# A nanobody against a fungal stress-response barrel domain

One residue stood out at this site: a phenylalanine on a helix of the target, touched by several separate parts of the binder. Around it lay leucine, valine and proline, with an arginine and a lysine on the same helical face and a glutamate on a neighboring strand. The target was a stress-response A/B barrel domain-containing protein from the fungus Sporothrix, and the binder was a nanobody. Every structure and every outcome below was computed from modelled interfaces; nothing was measured.

Target sequence: MTITHVVLLQFKDSADAEGLKAGLEQFLNLTQTCVHPTTQKPYVLSMQGGKDTSIEHFQNGHTHAFVAEFATVEDLEYYVKEDPVHQAFLRDTFPLVEKITTMNFESGKL

Starting binder sequence: EVQLVESGGGLVQAGGSLRLSCVASGIILGGRYLAWYRQPPGNERDWVATIQEELIVYADSVKGRFTVSRDNAKNTLYLQMNSLEPEDTATYYCWDMNDVIWGQGTLVTVSS

A model of the two together, with the target as the first chain:
Amino acid sequence: MTITHVVLLQFKDSADAEGLKAGLEQFLNLTQTCVHPTTQKPYVLSMQGGKDTSIEHFQNGHTHAFVAEFATVEDLEYYVKEDPVHQAFLRDTFPLVEKITTMNFESGKL
Amino acid sequence: EVQLVESGGGLVQAGGSLRLSCVASGIILGGRYLAWYRQPPGNERDWVATIQEELIVYADSVKGRFTVSRDNAKNTLYLQMNSLEPEDTATYYCWDMNDVIWGQGTLVTVSS
């Protein structure tokens, strides 16, 4: 019953490549740095992501994808709306983003 | 045709306030990732804030002074700017990050 959170990103052509890579490594590390306010323990169950390597070229301009898992809707809502580590990450990242698409789902719910 | 049109810019003294509007046509703003940017004279565009539903993230330079809001009934994005300083002088743009659509901009000049 996990919630899957998908983020597709197109980064600006002007984004510094070295700085962008470091920021994206921070994105992957949110599983360690984002902690629940009550337990003070990590609550982002997993984060996978990387640069597009598709050969069909149907990515619609997106350059990177990230997929995270959460145990509950409440954890996802805290992550999106309140988590100060995630918000600091967003503040550093949004200036570099041209385009964003997000989607959430529970596996098997059609 | 899809358009974003900013308005509300003008001349204001330091310490003053302005409210900018961004009216959309051809798209519905609700649910979208929307941003405010500003371009100071002779400089690159700087990110100001992003809003999506209840998520609002501000640049450090404007946090506590600027407030983003949206009126879905009017299909309009707002930027309330308080405690304005000369450094806030710029052309302000709204941006739809889902379809990569820019407005034409509205000039804000803050005099000392």
């Amino acid at each position: 019953m996990t919630i899957t959170h998908v983020v597709l990103l197109q980064f600006k052509d002007s984004a510094d490549a070295e700085g962008l890579k470091a920021g994206l490594e921070q994105f992957l590390n949110l599983t360690q740095t984002c902690v629940h306010p009550t337990t003070q323990k990590p609550y982002v169950l997993s984060m996978q992501g990387g640069k597009d390597t598709s050969i069909e070229h149907f990515q619609n301009g997106h350059t990177h994808a990230f997929v995270a898992e959460f145990a509950t809707v409440e954890d996802l809502e805290y992550y999106v709306k309140e988590d100060p580590v995630h918000q600091a990450f967003l503040r550093d990242t949004f200036p570099l983003v041209e385009k964003i698409t997000t989607m959430n789902f529970e596996s098997g719910k059609l | 045709e899809v358009q974003l049109v900013e308005s509300g810019g003008g001349l204001v003294q330091a310490g003053g306030s302005l409210r900018l509007s961004c009216v959309a046509s051809g798209i519905i703003l609700g649910g979208r990732y929307l941003a405010w940017y500003r371009q100071p004279p002779g400089n690159e565009r700087d990110w100001v804030a992003t809003i999506q539903e209840e998520l609002i993230v501000y640049a450090d330079s404007v946090k506590g002074r600027f407030t983003v809001s949206r009126d879905n009934a009017k299909n309009t994005l707002y930027l309330q700017m308080n405690s304005l300083e000369p450094e806030d002088t710029a052309t302000y743009y709204c941006w739809d990050m889902n379809d990569v659509i820019w407005g034409q901009g509205t000039l804000v000049t803050v005099s000392s």

Residues were numbered sequentially along each chain, not by an antibody scheme. The phenylalanine was Phe94. In the starting model, binder Tyr33, Trp47, Thr50, Val57 and Met97 all packed against it. Each variant below was built on the running best and compared with it.

## 1. p.Leu55Phe with p.Tyr58Thr

The p.Leu55Phe, p.Tyr58Thr variant was predicted to lose affinity for the target. Both positions sat in CDR2. Leu55 had packed on target Leu90; Phe55 kept that contact and added Phe94. Residue 58 only grazed target Arg91 before and after. Elsewhere, the salt bridges from binder Glu54 to target Lys81 and from binder Asp60 to Arg91 disappeared, which probably outweighed the added aromatic contact. The starting design remained the running best.

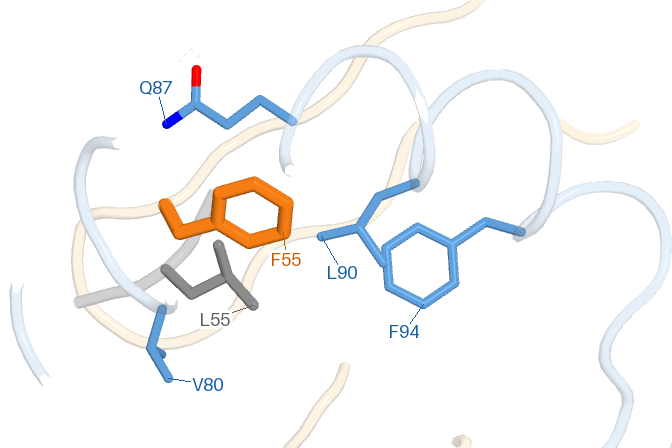
Close-up of p.Leu55Phe with target residues Val80, Gln87, Leu90 and Phe94; the old side chain is gray, the new one orange and the target blue. These views use one predicted model apiece and draw its polar contacts as dashes; the text goes by what most predictions agree on, which may be fewer bonds.

## 2. p.Leu55Met with p.Trp95Arg

p.Leu55Met and p.Trp95Arg in the binder: predicted to strengthen binding to the target. In CDR2, Met55 kept the contact with Leu90 and reached Phe94 as well. In CDR3, Trp95 had packed on target Glu98; Arg95 still did, and added a salt bridge and a hydrogen bond to that residue's backbone. Opposite charges plausibly suited this spot, though the two changes were not separated. This variant became the running best.

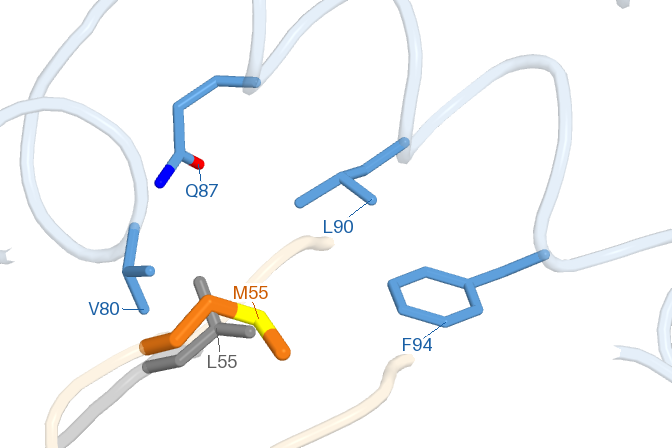
Close-up of p.Leu55Met with target residues Val80, Gln87, Leu90 and Phe94.

## 3. p.Arg95Ser with p.Asn98Phe

The binder was altered by p.Arg95Ser and p.Asn98Phe, both in CDR3. Its predicted grip on the target was thereby greatly loosened. Ser95 made no lasting contact, so the salt bridge and hydrogen bond to Glu98 were gone. Asn98 had hydrogen-bonded to the backbone of target Ile100; Phe98 packed on Thr101 instead. The likely cost was the loss of polar partners at both positions. The running best was unchanged.

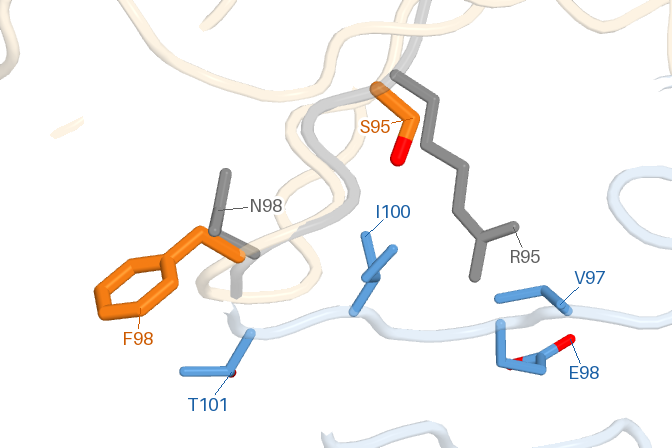
Close-up of p.Arg95Ser and p.Asn98Phe with target residues Val97, Glu98, Ile100 and Thr101.

## 4. p.Tyr33Leu with p.Val57Ala

Binding to the target under p.Tyr33Leu and p.Val57Ala was predicted to be severely impaired. In the running best, Tyr33 of CDR1 packed on target Phe94, Ile100 and Thr102, while Val57 of CDR2 packed on Leu90, Arg91 and Phe94. The model could not place either replacement reliably, so no new contacts could be read. Both changes removed side-chain bulk, a possible reason for the failure. The variant was not carried forward.

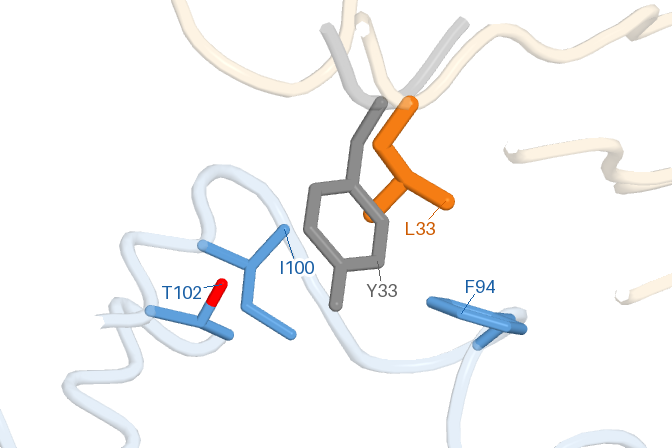
Close-up of p.Tyr33Leu with target residues Phe94, Ile100 and Thr102.

## 5. p.Thr50Val with p.Arg95Tyr

The p.Thr50Val, p.Arg95Tyr variant was predicted to keep roughly the affinity of the running best. Val50, in CDR2, packed on Phe94 just as Thr50 had. In CDR3, Tyr95 kept a hydrogen bond to the backbone of Glu98 but lost the salt bridge. Binder Tyr37 gained a hydrogen bond to target Lys12, and Met97 gained packing on Ile100; these may have offset the lost charge pair. With no predicted gain, the running best stood.

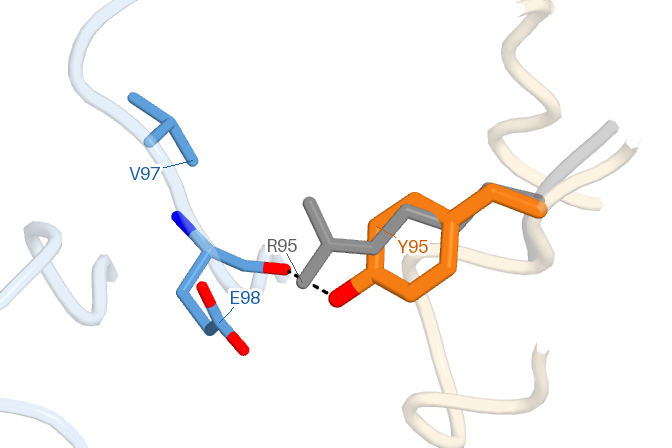
Close-up of p.Arg95Tyr with target residues Val97 and Glu98.

## 6. p.Glu54Asp with p.Val100Ala

p.Glu54Asp and p.Val100Ala in the binder: predicted to leave binding to the target about as it was. Asp54, in CDR2, kept both the packing and the salt bridge with Lys81, as expected when the negative charge is retained. In CDR3, Val100 had packed on target Lys99, whereas Ala100 made only marginal contact with Glu98 and Lys99. That lost contact appeared to cost little in this pairing. The running best was retained.

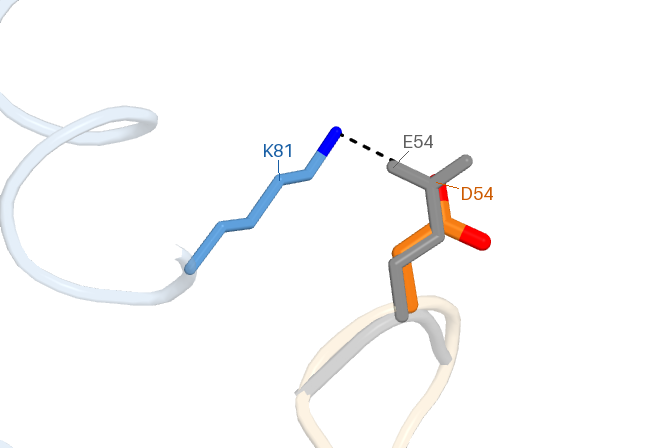
Close-up of p.Glu54Asp with target residue Lys81.

## 7. p.Glu54Lys with p.Tyr58Phe

The binder was altered by p.Glu54Lys and p.Tyr58Phe, both in CDR2. Its predicted grip on the target was thereby loosened. Lys54 still packed on Lys81, but the salt bridge had become a pairing of two positive charges, and their repulsion was a likely reason for the decline. Phe58, like Tyr58, made only slight contact with Arg91. The running best stayed in place.

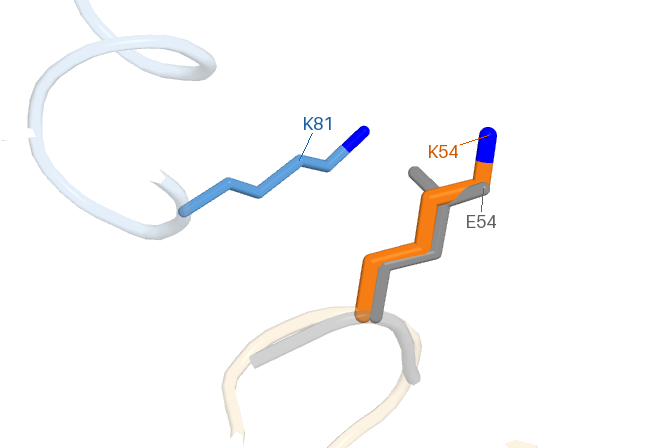
Close-up of p.Glu54Lys with target residue Lys81.

## 8. p.Thr50Phe with p.Arg95Tyr

Binding to the target under p.Thr50Phe and p.Arg95Tyr was predicted to be impaired. Phe50 packed on Leu90 as well as Phe94, and Tyr95 again kept only its hydrogen bond to the Glu98 backbone. Yet Trp47 lost Phe94, and Glu54 lost Lys81 altogether. Variant 5 had carried the same Tyr95 on the same background, so the predictions disfavored Phe50 relative to Val50; its bulk may have disturbed its neighbors. The running best did not change.

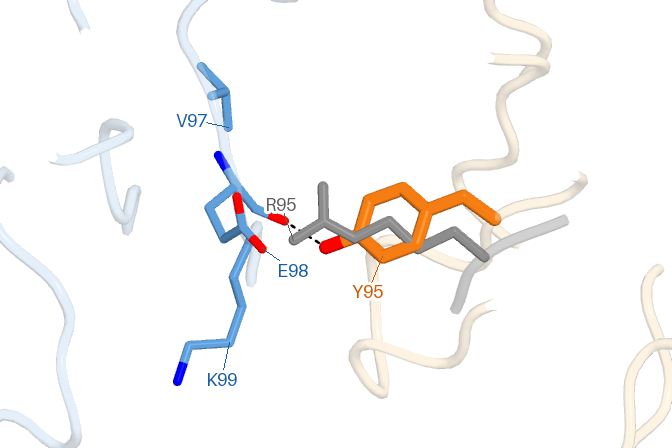
Close-up of p.Arg95Tyr with target residues Val97, Glu98 and Lys99.

## 9. p.Tyr33Leu with p.Tyr58Val

The p.Tyr33Leu, p.Tyr58Val variant was predicted to lose much of its affinity for the target. Leu33 still packed on Phe94 and Ile100 but no longer on Thr102, and Met55 lost its contact with Phe94. Val58 grazed Arg91 much as Tyr58 had. Leucine's smaller, non-aromatic side chain probably filled the space at position 33 less well. The running best was kept.

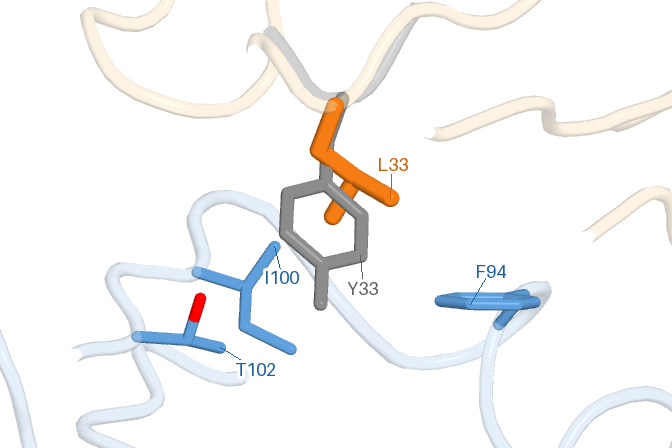
Close-up of p.Tyr33Leu with target residues Phe94, Ile100 and Thr102.

## 10. p.Glu54Ser with p.Asn98Gln

p.Glu54Ser and p.Asn98Gln in the binder: predicted to weaken binding to the target. Ser54 made only passing contact with Lys81, having no charge to pair with it. Gln98 lost the hydrogen bond to the Ile100 backbone and merely brushed Lys99 and Ile100, although it carried the same amide group as asparagine. Either loss could have contributed. The running best held.

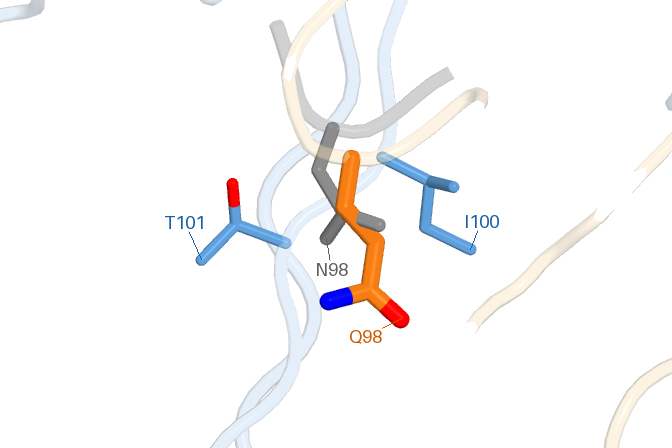
Close-up of p.Asn98Gln with target residues Ile100 and Thr101.

## 11. p.Tyr33Leu with p.Asn98Ile

The binder was altered by p.Tyr33Leu and p.Asn98Ile. Its predicted grip on the target was thereby greatly loosened. Neither new side chain could be placed with confidence, so the contacts did not show how the interface failed. What had been at stake was clear: Tyr33's packing on Phe94, Ile100 and Thr102, and Asn98's hydrogen bond to the Ile100 backbone, which isoleucine's side chain cannot make. The running best remained.

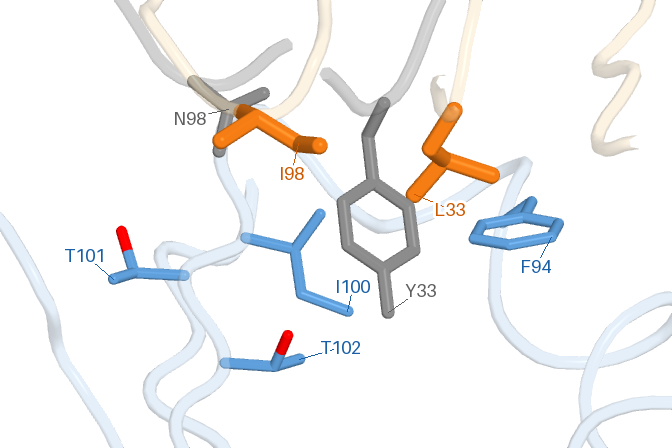
Close-up of p.Tyr33Leu and p.Asn98Ile with target residues Phe94, Ile100, Thr101 and Thr102.

## 12. p.Tyr33Trp with p.Tyr58Val

Binding to the target under p.Tyr33Trp and p.Tyr58Val was predicted to be improved. Trp33 kept all the packing of Tyr33 and added a hydrogen bond to Thr102, while Val58 still only grazed Arg91. Variant 9 had paired the same Val58 with Leu33, so on this background the predictions strongly favored tryptophan over leucine. A large aromatic side chain plausibly suited the site. This variant became the running best.

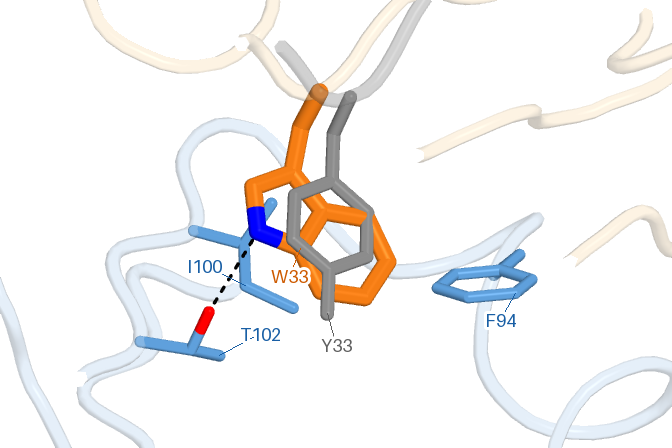
Close-up of p.Tyr33Trp with target residues Phe94, Ile100 and Thr102.

## 13. p.Met55Gln with p.Val57Ser

The p.Met55Gln, p.Val57Ser variant was predicted to lose much of its affinity for the target. Met55 had packed on Val80, Leu90 and Phe94; Gln55 kept only Val80. Val57 had packed on Leu90, Arg91 and Phe94; Ser57 kept only Phe94. Two polar side chains had replaced nonpolar ones, a poor match for this largely greasy patch. The running best was unaffected.

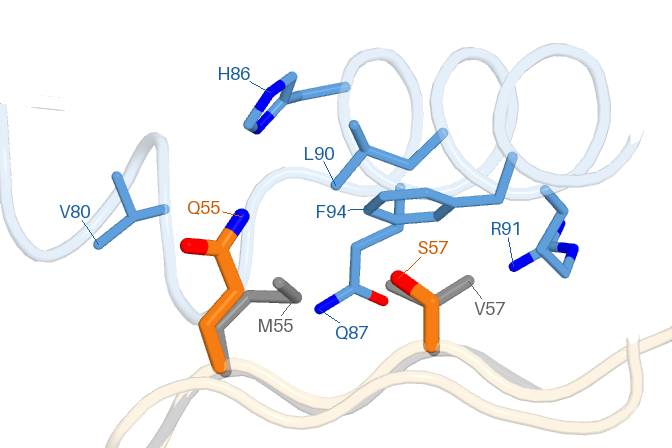
Close-up of p.Met55Gln and p.Val57Ser with target residues Val80, His86, Gln87, Leu90, Arg91 and Phe94.

## 14. p.Met55Leu with p.Arg95Trp

p.Met55Leu and p.Arg95Trp in the binder: predicted to weaken binding to the target. Leu55 packed on Gln87 and Leu90 but lost Val80 and Phe94. Trp95 kept a hydrogen bond to the Glu98 backbone without the salt bridge, and Trp33 lost its hydrogen bond to Thr102. Met97 regained Phe94 and Ile100, which evidently did not compensate. The lost charge pair may have mattered, but the changes were not separated. The running best stood.

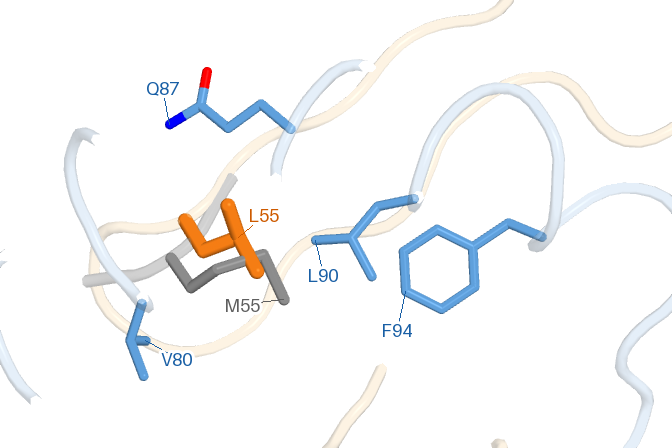
Close-up of p.Met55Leu with target residues Val80, Gln87, Leu90 and Phe94.

## 15. p.Glu54Tyr with p.Met97Phe

The binder was altered by p.Glu54Tyr and p.Met97Phe. Its predicted grip on the target was thereby loosened. Tyr54 still packed on Lys81 but could not replace the salt bridge. Phe97, in CDR3, kept the backbone hydrogen bond with Ile100 and packed on more residues than Met97 had, adding Phe94 and Ile100. Those extra contacts did not explain the decline; the lost charge at position 54 might. The running best was retained.

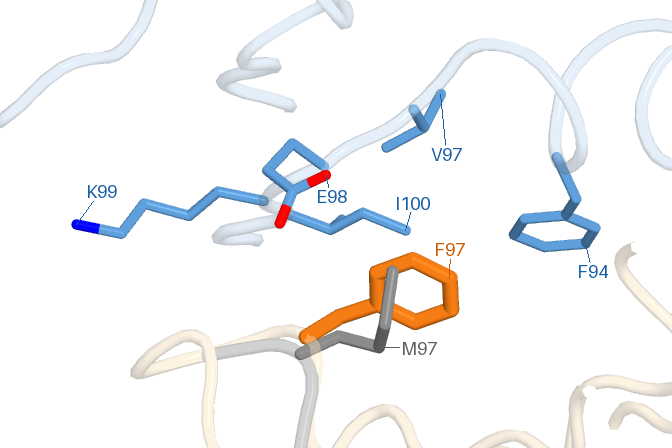
Close-up of p.Met97Phe with target residues Phe94, Val97, Glu98, Lys99 and Ile100.

## 16. p.Val58Asp with p.Val100Ala

Binding to the target under p.Val58Asp and p.Val100Ala was predicted to be improved. Asp58 gained a hydrogen bond from its own backbone to Arg91, where Val58 had made only slight contact. Its negative charge near arginine was also plausibly favorable. Ala100 gave up packing on Lys99, and Arg95 lost its hydrogen bond to the Glu98 backbone while keeping the salt bridge. The two changes were not tested apart. This variant became the running best.

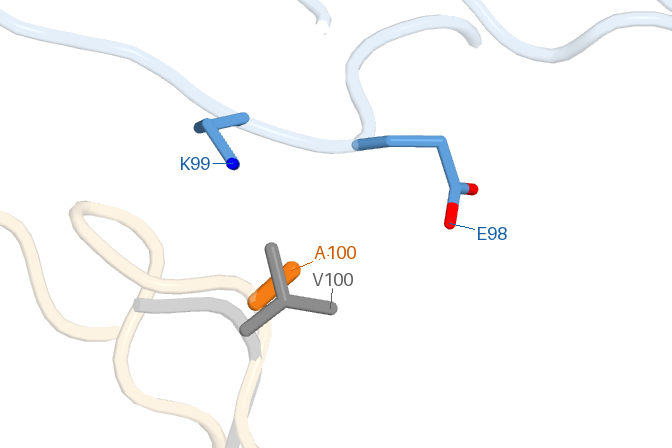
Close-up of p.Val100Ala with target residues Glu98 and Lys99.

## 17. p.Val57Ile with p.Met97Ile

The p.Val57Ile, p.Met97Ile variant was predicted to lose much of its affinity for the target. Ile57 gained Gln87 but lost Phe94. Ile97 only skimmed Phe94, without the packing on Val97 and Glu98 or the backbone hydrogen bond with Ile100. Trp33 also lost Ile100 and Thr102. Branched isoleucine apparently fitted poorly at one or both positions. The running best was unchanged.

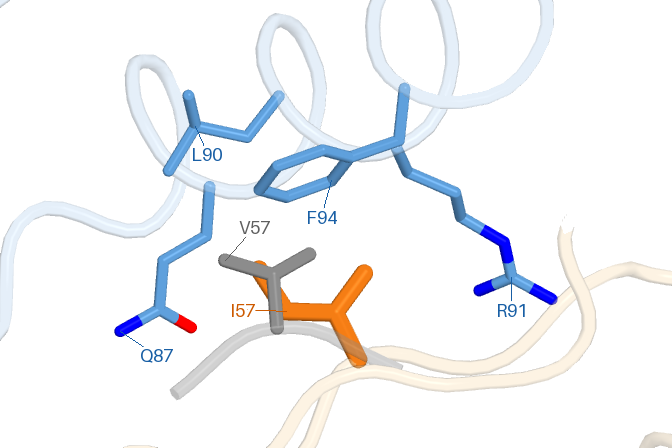
Close-up of p.Val57Ile with target residues Gln87, Leu90, Arg91 and Phe94.

## The best design

The overall best was the variant under heading 16, combining Trp33, Met55, Asp58, Arg95 and Ala100. It was predicted to bind far better than the starting design.

Final binder sequence: EVQLVESGGGLVQAGGSLRLSCVASGIILGGRWLAWYRQPPGNERDWVATIQEEMIVDADSVKGRFTVSRDNAKNTLYLQMNSLEPEDTATYYCRDMNDAIWGQGTLVTVSS

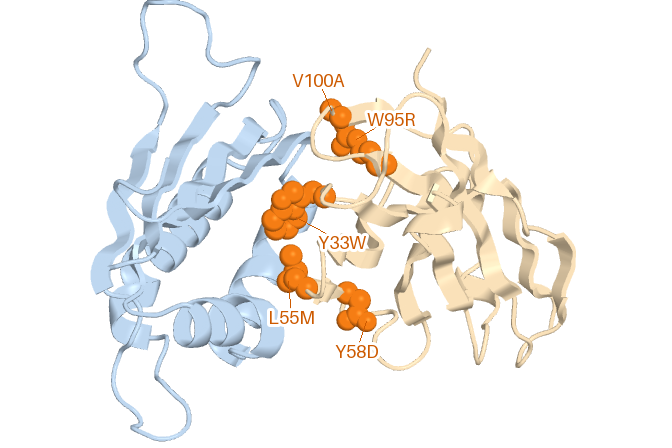
The whole final complex, with the target pale blue, the binder pale orange and the side chains that differ from the start shown as orange spheres.

## What this target wants from a binder

The predictions favor a nonpolar, partly aromatic surface around Phe94, framed by well-placed charges. At position 33 they favor a large aromatic side chain, tryptophan above all; every variant with leucine there fell far behind. Position 55 appears to suit methionine, and position 57 valine: alanine, serine and isoleucine at 57 all appeared in variants that lost heavily, though always beside another change. At position 50, threonine or valine seems acceptable and phenylalanine too large.

Charge should answer charge. Position 54 favors an acid facing Lys81, with aspartate about as good as glutamate in its pairing; lysine, serine and tyrosine accompanied losses. Aspartate at 58 looks promising near Arg91. Arginine at 95 suits Glu98, but tyrosine nearly matched it in one pairing, so the salt bridge is helpful rather than clearly essential.

In CDR3, the predictions favor keeping Met97, with its backbone hydrogen bond to Ile100, and Asn98, since every variant that replaced either one lost ground. Position 100 tolerates alanine. The things to avoid are small or polar side chains against the Phe94 patch, positive charge facing Lys81, and added bulk judged by contact alone: more contacts did not always bring a better prediction.